The binder covered a surface made mostly of loops on a bacterial cupin domain-containing protein, where small and nonpolar side chains mingled with a few acidic ones. The binder itself was a 74-residue miniprotein with two helices. All structures and all shifts in binding described here came from computation, and none was checked by experiment.

Target sequence: MDDQSANSAGSTPSDAQTRQPTIQVTPVGARPSALGAAELFTGTVVVDGMFGPNSHSMGSGALVTFTPGARTAWHAHPVGQILIVTAGQGWIQAWGEERRALHPGDVAWIPPGVKHWHGASATHSMAHIAIQELRDGTAAQWMEHVNDGQYAA

Starting binder sequence: DVRKLTPEELALNLRALEKMFAQLMQLMKDFKEAAKSPNPDEDQIKRLGMAIKYQYEQIMIMMKSTLRGLFADD

Backbone model:
Amino acid sequence: MDDQSANSAGSTPSDAQTRQPTIQVTPVGARPSALGAAELFTGTVVVDGMFGPNSHSMGSGALVTFTPGARTAWHAHPVGQILIVTAGQGWIQAWGEERRALHPGDVAWIPPGVKHWHGASATHSMAHIAIQELRDGTAAQWMEHVNDGQYAA
Amino acid sequence: DVRKLTPEELALNLRALEKMFAQLMQLMKDFKEAAKSPNPDEDQIKRLGMAIKYQYEQIMIMMKSTLRGLFADD
């Protein structure tokens, strides 16, 4: 079960013109927002897809915005995940470890197979870009929700 | 657990789903194009197959979430 990250890659020309690749720019206003699935998140989360896998790349990316207290379920990525924090104040925690604060400009690398969660602090929203790659068509293994006791720890 | 979606939230998700379906259709067209090549690139074809699988699964997640929110009790 994959996260709601990007499927918005902006490749327009896919016709018979095999020799003319062009730079594709997807304006920020052309990417629809969606609510994060309740199965994958606690609280209100907005996901804006940025890019998805294609004939050349297995990467996917989304801008994910968490309201205060909102967070992912516990999950892991078979190829790992990069988070680039763009706004607000958040947390990240690997299973069995203390949570760590996230601030704008921070880059988190989550190694393959590490069970973790991330989200906003209790008092401030948080936004980050999430980038992950597919293995065998799968980007994430989603697990249980992070309950309030785990969140506060 | 699952709360009822407002009409505005429903419209938001349905618009995103329409885009996701359009992207899936484009991936399928790209797959057919690559498969028709006189010298097919096997790695490209595999990547397209994986992309199609991923896109399908993302659509299913969003559809299930949207429908559960549509039919949730207040």
């Amino acid at each position: 079960m994959d996260d709601q990250s990007a499927n918005s890659a902006g490749s327009t020309p896919s016709d018979a013109q095999t020799r003319q690749p062009t730079i594709q720019v997807t304006p920020v206003g052309a990417r629809p927002s969606a609510l994060g699935a309740a199965e994958l998140f606690t609280g209100t989360v907005v996901v804006d897809g940025m890019f998805g896998p294609n004939s050349h790349s297995m990467g996917s990316g989304a801008l994910v915005t968490f309201t205060p207290g909102a967070r992912t379920a516990w999950h892991a990525h078979p190829v790992g995940q990069i988070l680039i924090v763009t706004a607000g104040q958040g947390w990240i925690q690997a299973w069995g470890e203390e949570r760590r604060a996230l601030h704008p400009g921070d880059v988190a690398w989550i190694p393959p197979g590490v069970k973790h969660w991330h989200g906003a602090s209790a008092t401030h929203s948080m936004a980050h870009i999430a980038i992950q790659e597919l293995r065998d068509g799968t980007a994430a293994q989603w697990m249980e929700h992070v309950n309030d006791g785990q969140y506060a720890a | 657990d699952v709360r009822k979606l407002t009409p505005e939230e429903l419209a938001l998700n349905l618009r995103a789903l329409e885009k996701m379906f359009a992207q899936l259709m484009q991936l399928m067209k790209d797959f057919k194009e690559a498969a028709k090549s006189p010298n097919p690139d096997e790695d490209q074809i595999k990547r397209l197959g994986m992309a199609i699988k991923y896109q399908y699964e993302q659509i299913m997640i969003m559809m299930k979430s949207t429908l559960r929110g549509l039919f949730a009790d207040d």

In the starting model, the binder's first helix lay along target residues P32 to L35. Its second helix ran past target A34 to L40, P53 to S60 and L134 to A139. Each step introduced substitutions into the best design so far and was judged against it.

Step 1 tried L5F/Q23L/S65V. Binder L5, in a loop, had grazed target L35, Q23 in the first helix had no steady partner, and S65 in the second rested against target A37. Relative to the starting design, the trio was predicted to strongly disfavor complex formation and was dropped. No reliable binding arrangement emerged. Branched valine may have fitted poorly beside A37, but its effect could not be separated from the others.

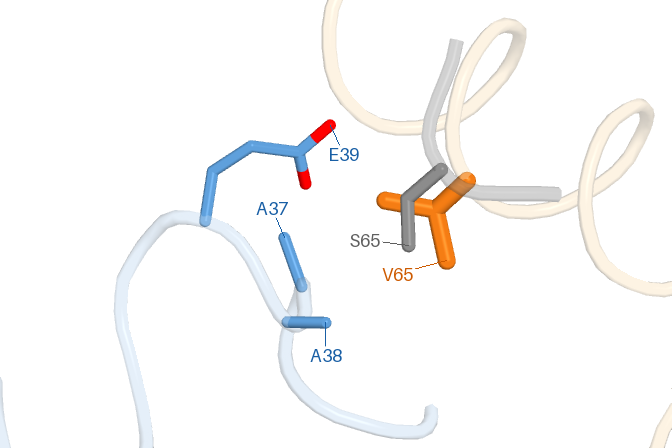
S65V near target A37, A38 and E39, with the old side chain gray, the new one orange and target residues blue. Throughout, dashed lines are the polar contacts of just the one model drawn; the text follows the consensus of the predictions, so the two can differ.

Step 2 made L48D/Y54I in the second helix. L48 had touched target S55, while Y54 spanned target P53, S60, L134 and A139. The pair rendered the binder far less potent in the prediction and was discarded. The complex could not be modelled with confidence. Charging a nonpolar contact and removing a broad aromatic ring were both plausible causes.

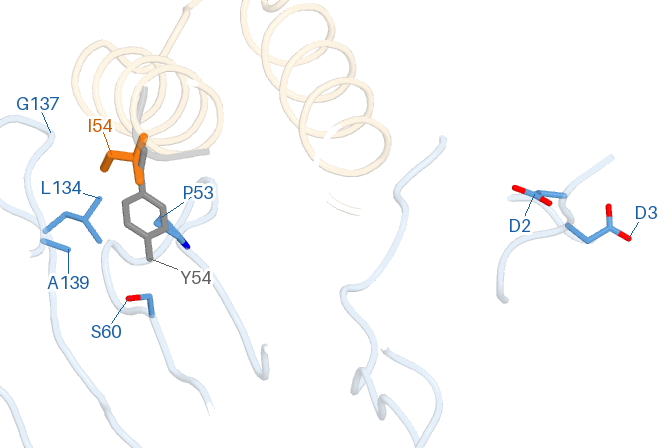
Y54I amid target P53, S60, L134 and A139.

Step 3 introduced E57S/M62L, also in the second helix. E57 had skimmed target G137, and M62 lay against target A34. Engineered into the starting design, these substitutions tightened predicted binding and were carried forward. L62 kept the A34 contact, while S57 had no steady partner. Binder L12 gained target L35, and binder K53 gained target G137 but lost a hydrogen bond to T138. Removing an acid near target D136 may have helped, as may leucine's lower flexibility.

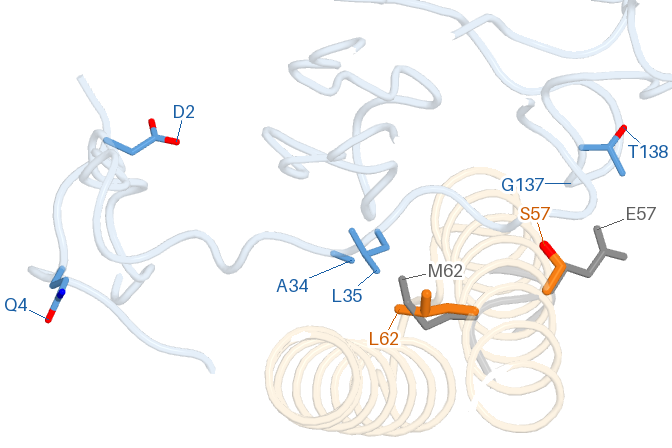
M62L and E57S with target A34, L35, G137 and T138.

Step 4 tested K19S/P38K/Q44A. K19 in the first helix had met target P32, P38 in the connecting loop had no lasting contact, and Q44 in the second helix touched target S55. Under these substitutions, computed binding was better, and all three were kept. S19 still met P32, K38 stayed clear of the target, and A44 only brushed S55. Binder R15 replaced A16 as a partner of P32. These small rearrangements did not explain the gain.

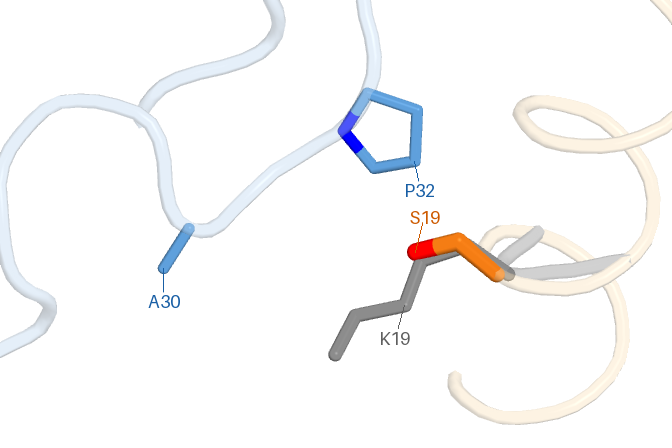
K19S beside target A30 and P32.

Step 5 made N13K/E33D/K36R in the first helix. N13 had hydrogen-bonded to the backbone of target L35, and the other two had no steady partners. The combination pushed predicted binding sharply downward and was set aside. The binder's placement became uncertain. N13K was the likeliest cause, since a long lysine would struggle to reproduce asparagine's short reach to the backbone.

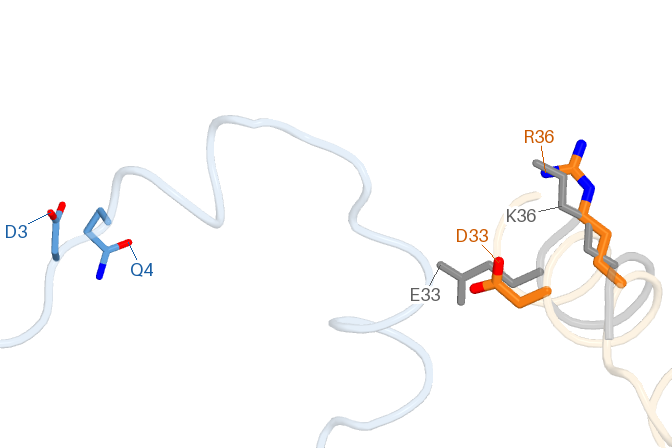
K36R and E33D, shown with target D3 and Q4.

Step 6 tried I61P/S65D in the second helix, where I61 had leaned on target L40 and S65 on A37. Modelled target engagement was reduced, so the pair was not kept. P61 left L40 and only skirted A37 and E39. D65 touched A37 and A38 and hydrogen-bonded to the A38 backbone, and binder Y54 gained a hydrogen bond to target S60, but binder R68 lost its salt bridge with target E39. Proline probably strained the helix, and aspartate brought a negative charge near E39.

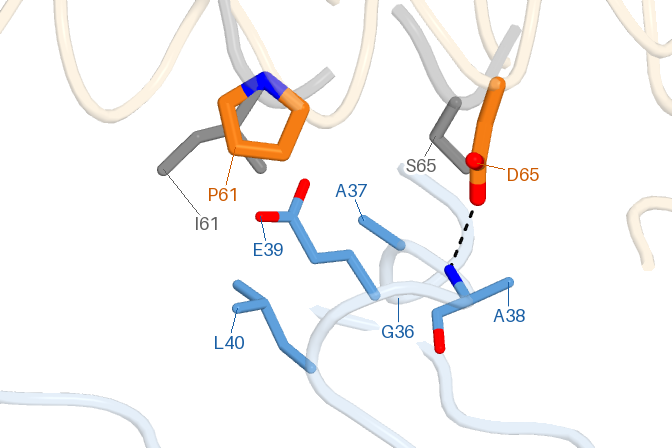
S65D and I61P along target G36 to L40.

Step 7 introduced K36W/R47L/S65I. K36 had no regular contact and S65 touched target A37. R47, in the second helix, lay across target S55, H56 and M58 and hydrogen-bonded to the S55 backbone. Relative to the best design so far, the set seemed in the model to heavily disfavor the complex and was rejected. No dependable geometry was found. Leucine's side chain could not supply arginine's hydrogen bond, and another branched residue at 65 may have added to the cost.

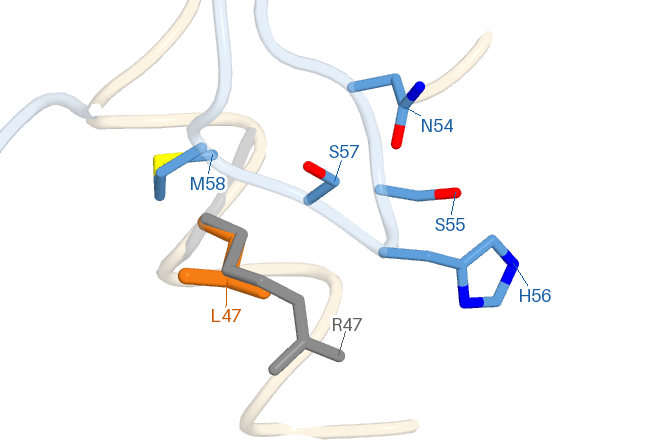
R47L facing target N54 to M58.

Step 8 tested A35Q/M50D. A35 in the first helix had no steady partner, whereas M50 in the second touched target M58, D136 and G137. The pair rendered the binder more potent by prediction and was carried forward. Q35 made no lasting contact, and binder R15 lost target P32. D50 left M58 but stayed against G137 and the like-charged D136, while binder K46 formed a new salt bridge with D136. One turn away, D50 may have positioned that lysine and so offset the repulsion.

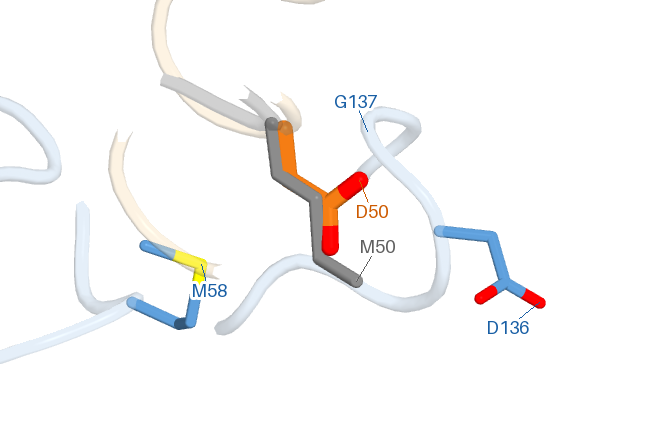
M50D next to target M58, D136 and G137.

Step 9 made L17I/A22G at two first-helix positions without steady target contacts. Engineered into the best design so far, they roughly preserved predicted binding and were not adopted. Neither new residue engaged the target, which probably explained the tolerance, even though glycine tends to weaken helices.

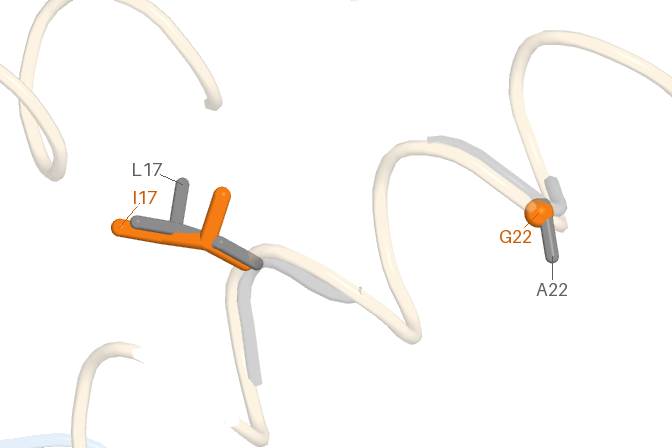
L17I and A22G, with no target residue near enough to draw.

Step 10 tried R47Q/L48H/D50I. R47 had engaged target S55, H56 and M58, L48 touched S55, and D50 adjoined D136 and G137. Under this trio, computed binding was much worse, and it was abandoned. The binder shifted: Q47 touched S55 and M58 and hydrogen-bonded to the H56 backbone instead of that of S55, H48 remained on S55, and I50 met M58. Binder K46 lost its salt bridge, and K53 lost both G137 and its hydrogen bond to the D136 backbone. Release of that target loop probably outweighed the new contacts.

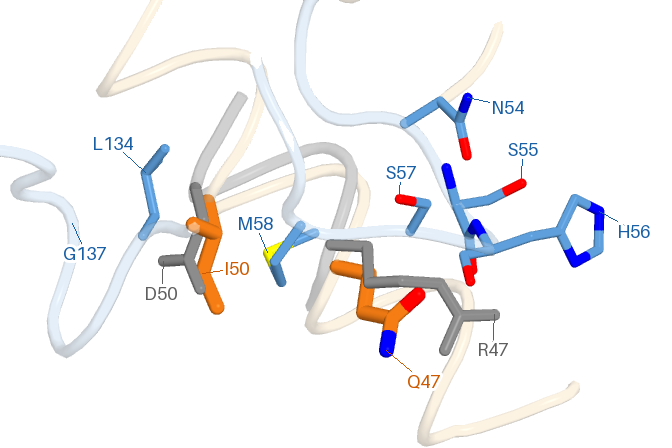
R47Q and D50I with target N54 to M58, L134 and G137.

Step 11 introduced N13D/K53P. N13 had bonded to the backbone of target L35, and K53 to that of D136 while touching G137. The pair drove predicted binding steeply downward and was discarded. D13 retained its hydrogen bond, but P53 in the binder had no steady partner, and binder K46 and D50 also let go of the D136 loop. This pointed toward the proline, which removed a hydrogen-bond donor and probably distorted the helix.

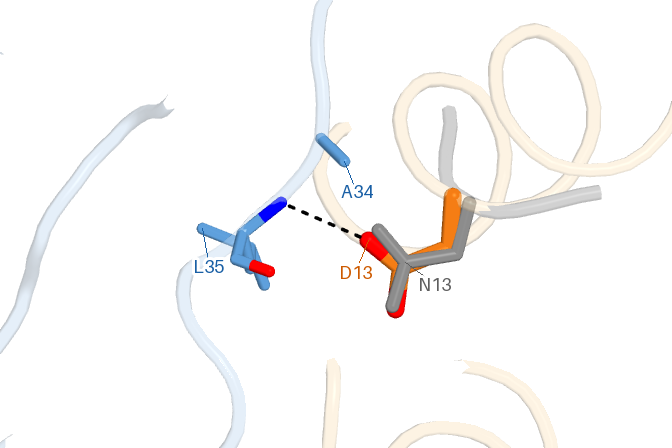
N13D beside target A34 and L35.

Step 12 tested R47Q/L48N/Y54H. R47 and L48 had shared target S55, with R47 also reaching H56 and M58, and Y54 covered P53, S60, L134 and A139. Modelled engagement was greatly reduced, so none was kept. Q47 touched S55 and M58 without a hydrogen bond, N48 stayed on S55, and H54 reached only P53 and L134. Binder K53 again released D136 and G137. The losses were too widespread to assign to one substitution.

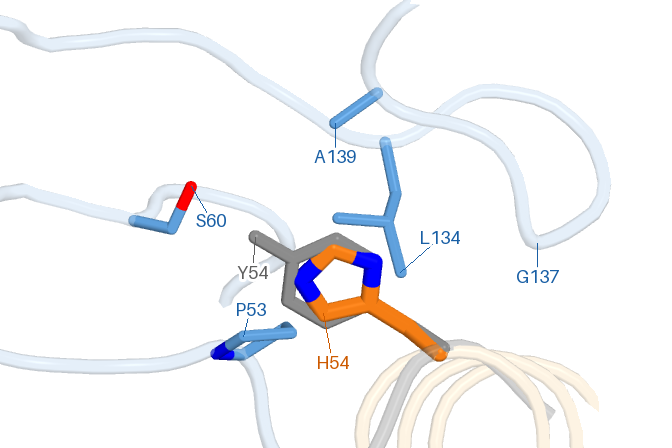
Y54H among target P53, S60, L134 and A139.

Step 13 made L27Q/L48S. L27 in the first helix had lightly touched target P53 and N54, and L48 sat against S55. Compared with the best design so far, the pair was predicted to disfavor complex formation and was dropped. Q27 still grazed P53 and S48 still met S55, yet binder K53 lost D136 and G137. The leucines may have helped seat the helices in a way that polar replacements could not.

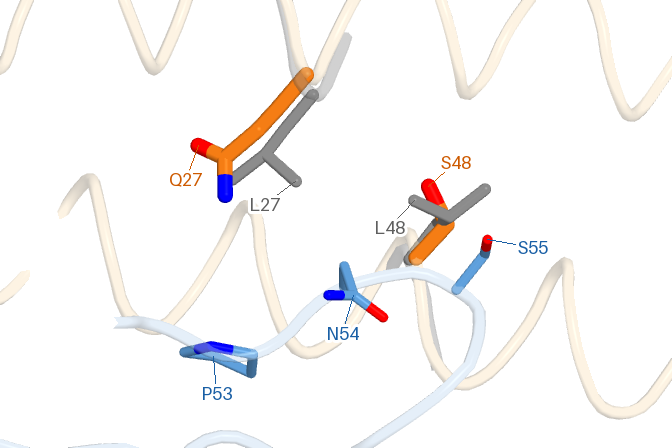
L48S and L27Q near target P53, N54 and S55.

Step 14 tried R3I/L48N. R3, in the binder's opening loop, had brushed target T44, and L48 touched S55. The substitutions left the binder less potent in the model and were not retained. I3 had no steady partner, N48 kept S55, and binder L27 settled against target N54. However, binder R47 lost H56, and K53 lost D136 and G137. This recurring pattern suggested that leucine at 48 supported the contacts around it.

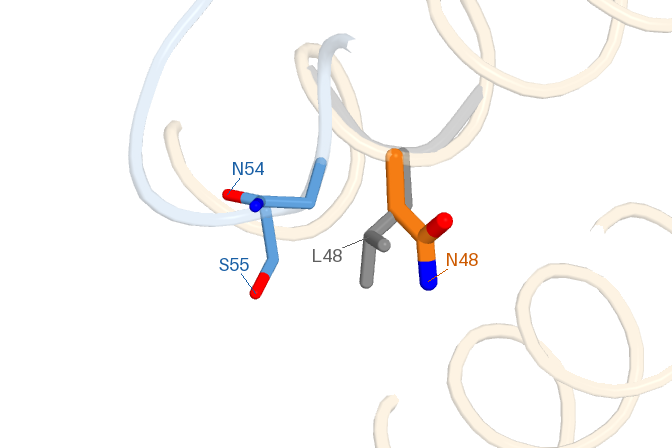
L48N beside target N54 and S55.

Step 15 introduced R47T/I61M. R47 had held the target's S55 to M58 loop, and I61 touched L40. Built into the best design so far, the pair greatly loosened predicted binding and was rejected. M61 kept L40 and added A37 and E39, whereas T47 touched S55 and M58 but lost H56 and the hydrogen bond. Threonine's short reach was the more likely problem, in keeping with the other replacements of R47.

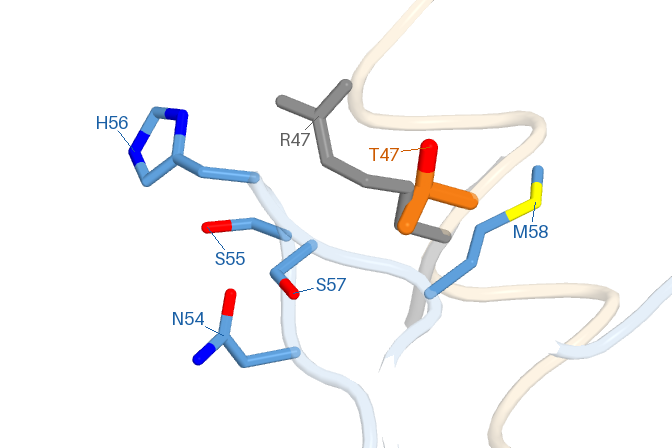
R47T opposite target N54 to M58.

Step 16 tested E9S/R15Q/Y54Q. In the first helix, E9 had touched target L35 and R15 skimmed P32, while Y54 filled the patch around P53 and L134. With these substitutions, computed binding was far worse, and they were set aside. S9 and Q15 kept the old contacts, but Q54 retained only L134. Binder K53 lost D136 and G137, and R68 no longer nestled against E39. Losing the flat ring at 54 offered the simplest explanation.

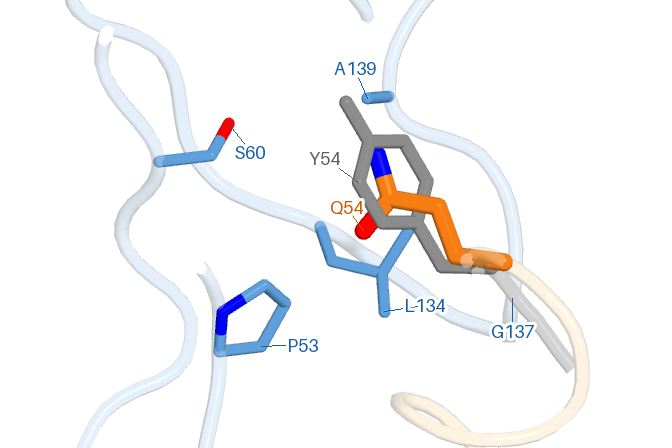
Y54Q with target P53, S60, L134 and A139.

Step 17 made N13S/A44Q. N13 had hydrogen-bonded to target L35, and A44 lay just within reach of S55. The pair pushed predicted binding a long way downward and was discarded. Q44 regained the fuller S55 contact of the starting design, but S13 had no steady partner. Binder L62 also left A34, and R68 lost its close fit against E39. Serine was probably too short to secure this edge of the interface.

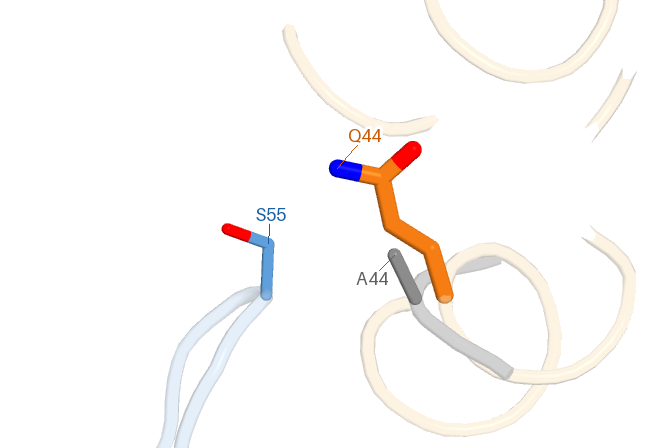
A44Q beside target S55.

Step 18 tried Y54H/R68K. Y54 had touched target P53, S60, L134 and A139, and R68, late in the second helix, formed a salt bridge with E39. Modelled engagement was comparable to that of the best design so far, which stayed in place. K68 preserved the salt bridge, and H54 kept P53 and L134, although binder K53 lost G137. A smaller ring apparently sufficed, suggesting that the drop in step 12 owed more to R47Q/L48N.

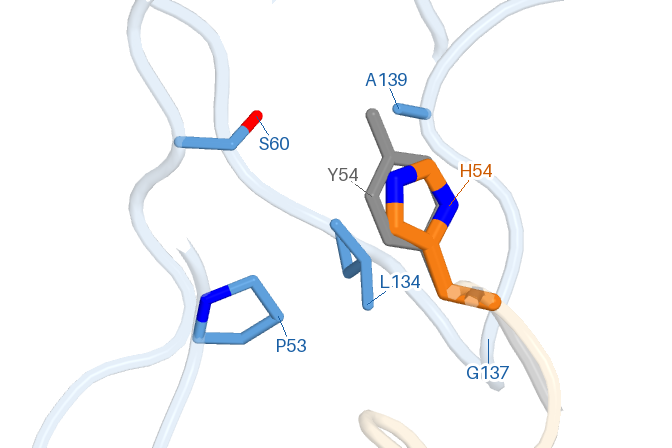
Y54H facing target P53, S60, L134 and A139.

The best design overall came from step 8 and carried K19S/A35Q/P38K/Q44A/M50D/E57S/M62L. It was predicted to bind far better than the start, with a confidently modelled interface.

Final binder sequence: DVRKLTPEELALNLRALESMFAQLMQLMKDFKEAQKSKNPDEDAIKRLGDAIKYQYSQIMILMKSTLRGLFADD

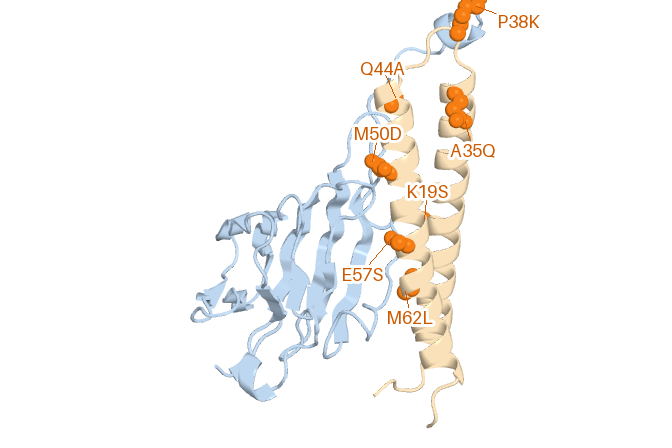
The whole final complex, with the target pale blue, the binder pale orange and side chains that differ from the start as orange spheres.

Because substitutions always came in groups, the lessons for individual positions remained inferences. At the center of the interface, the predictions favored arginine at binder position 47 to reach the backbone of target S55, leucine at 48 beside it, and a ring at 54, tyrosine or histidine, over target P53 and L134. For the target's D136 loop, they favored lysines at 46 and 53, one pairing with the acid and the other with the backbone, with aspartate accepted at 50.

Along target P32 to L40, the predictions favored asparagine at binder position 13 for the L35 backbone, nonpolar residues at 12, 61 and 62, serine at 65, and arginine or lysine at 68 opposite E39. Small side chains sufficed at 19, 44 and 57. The changes to avoid, on this computed evidence, were prolines within the second helix, shorter residues at 47, polar ones at 48, loss of the ring at 54, lysine or serine at 13, and branched or acidic residues at 65.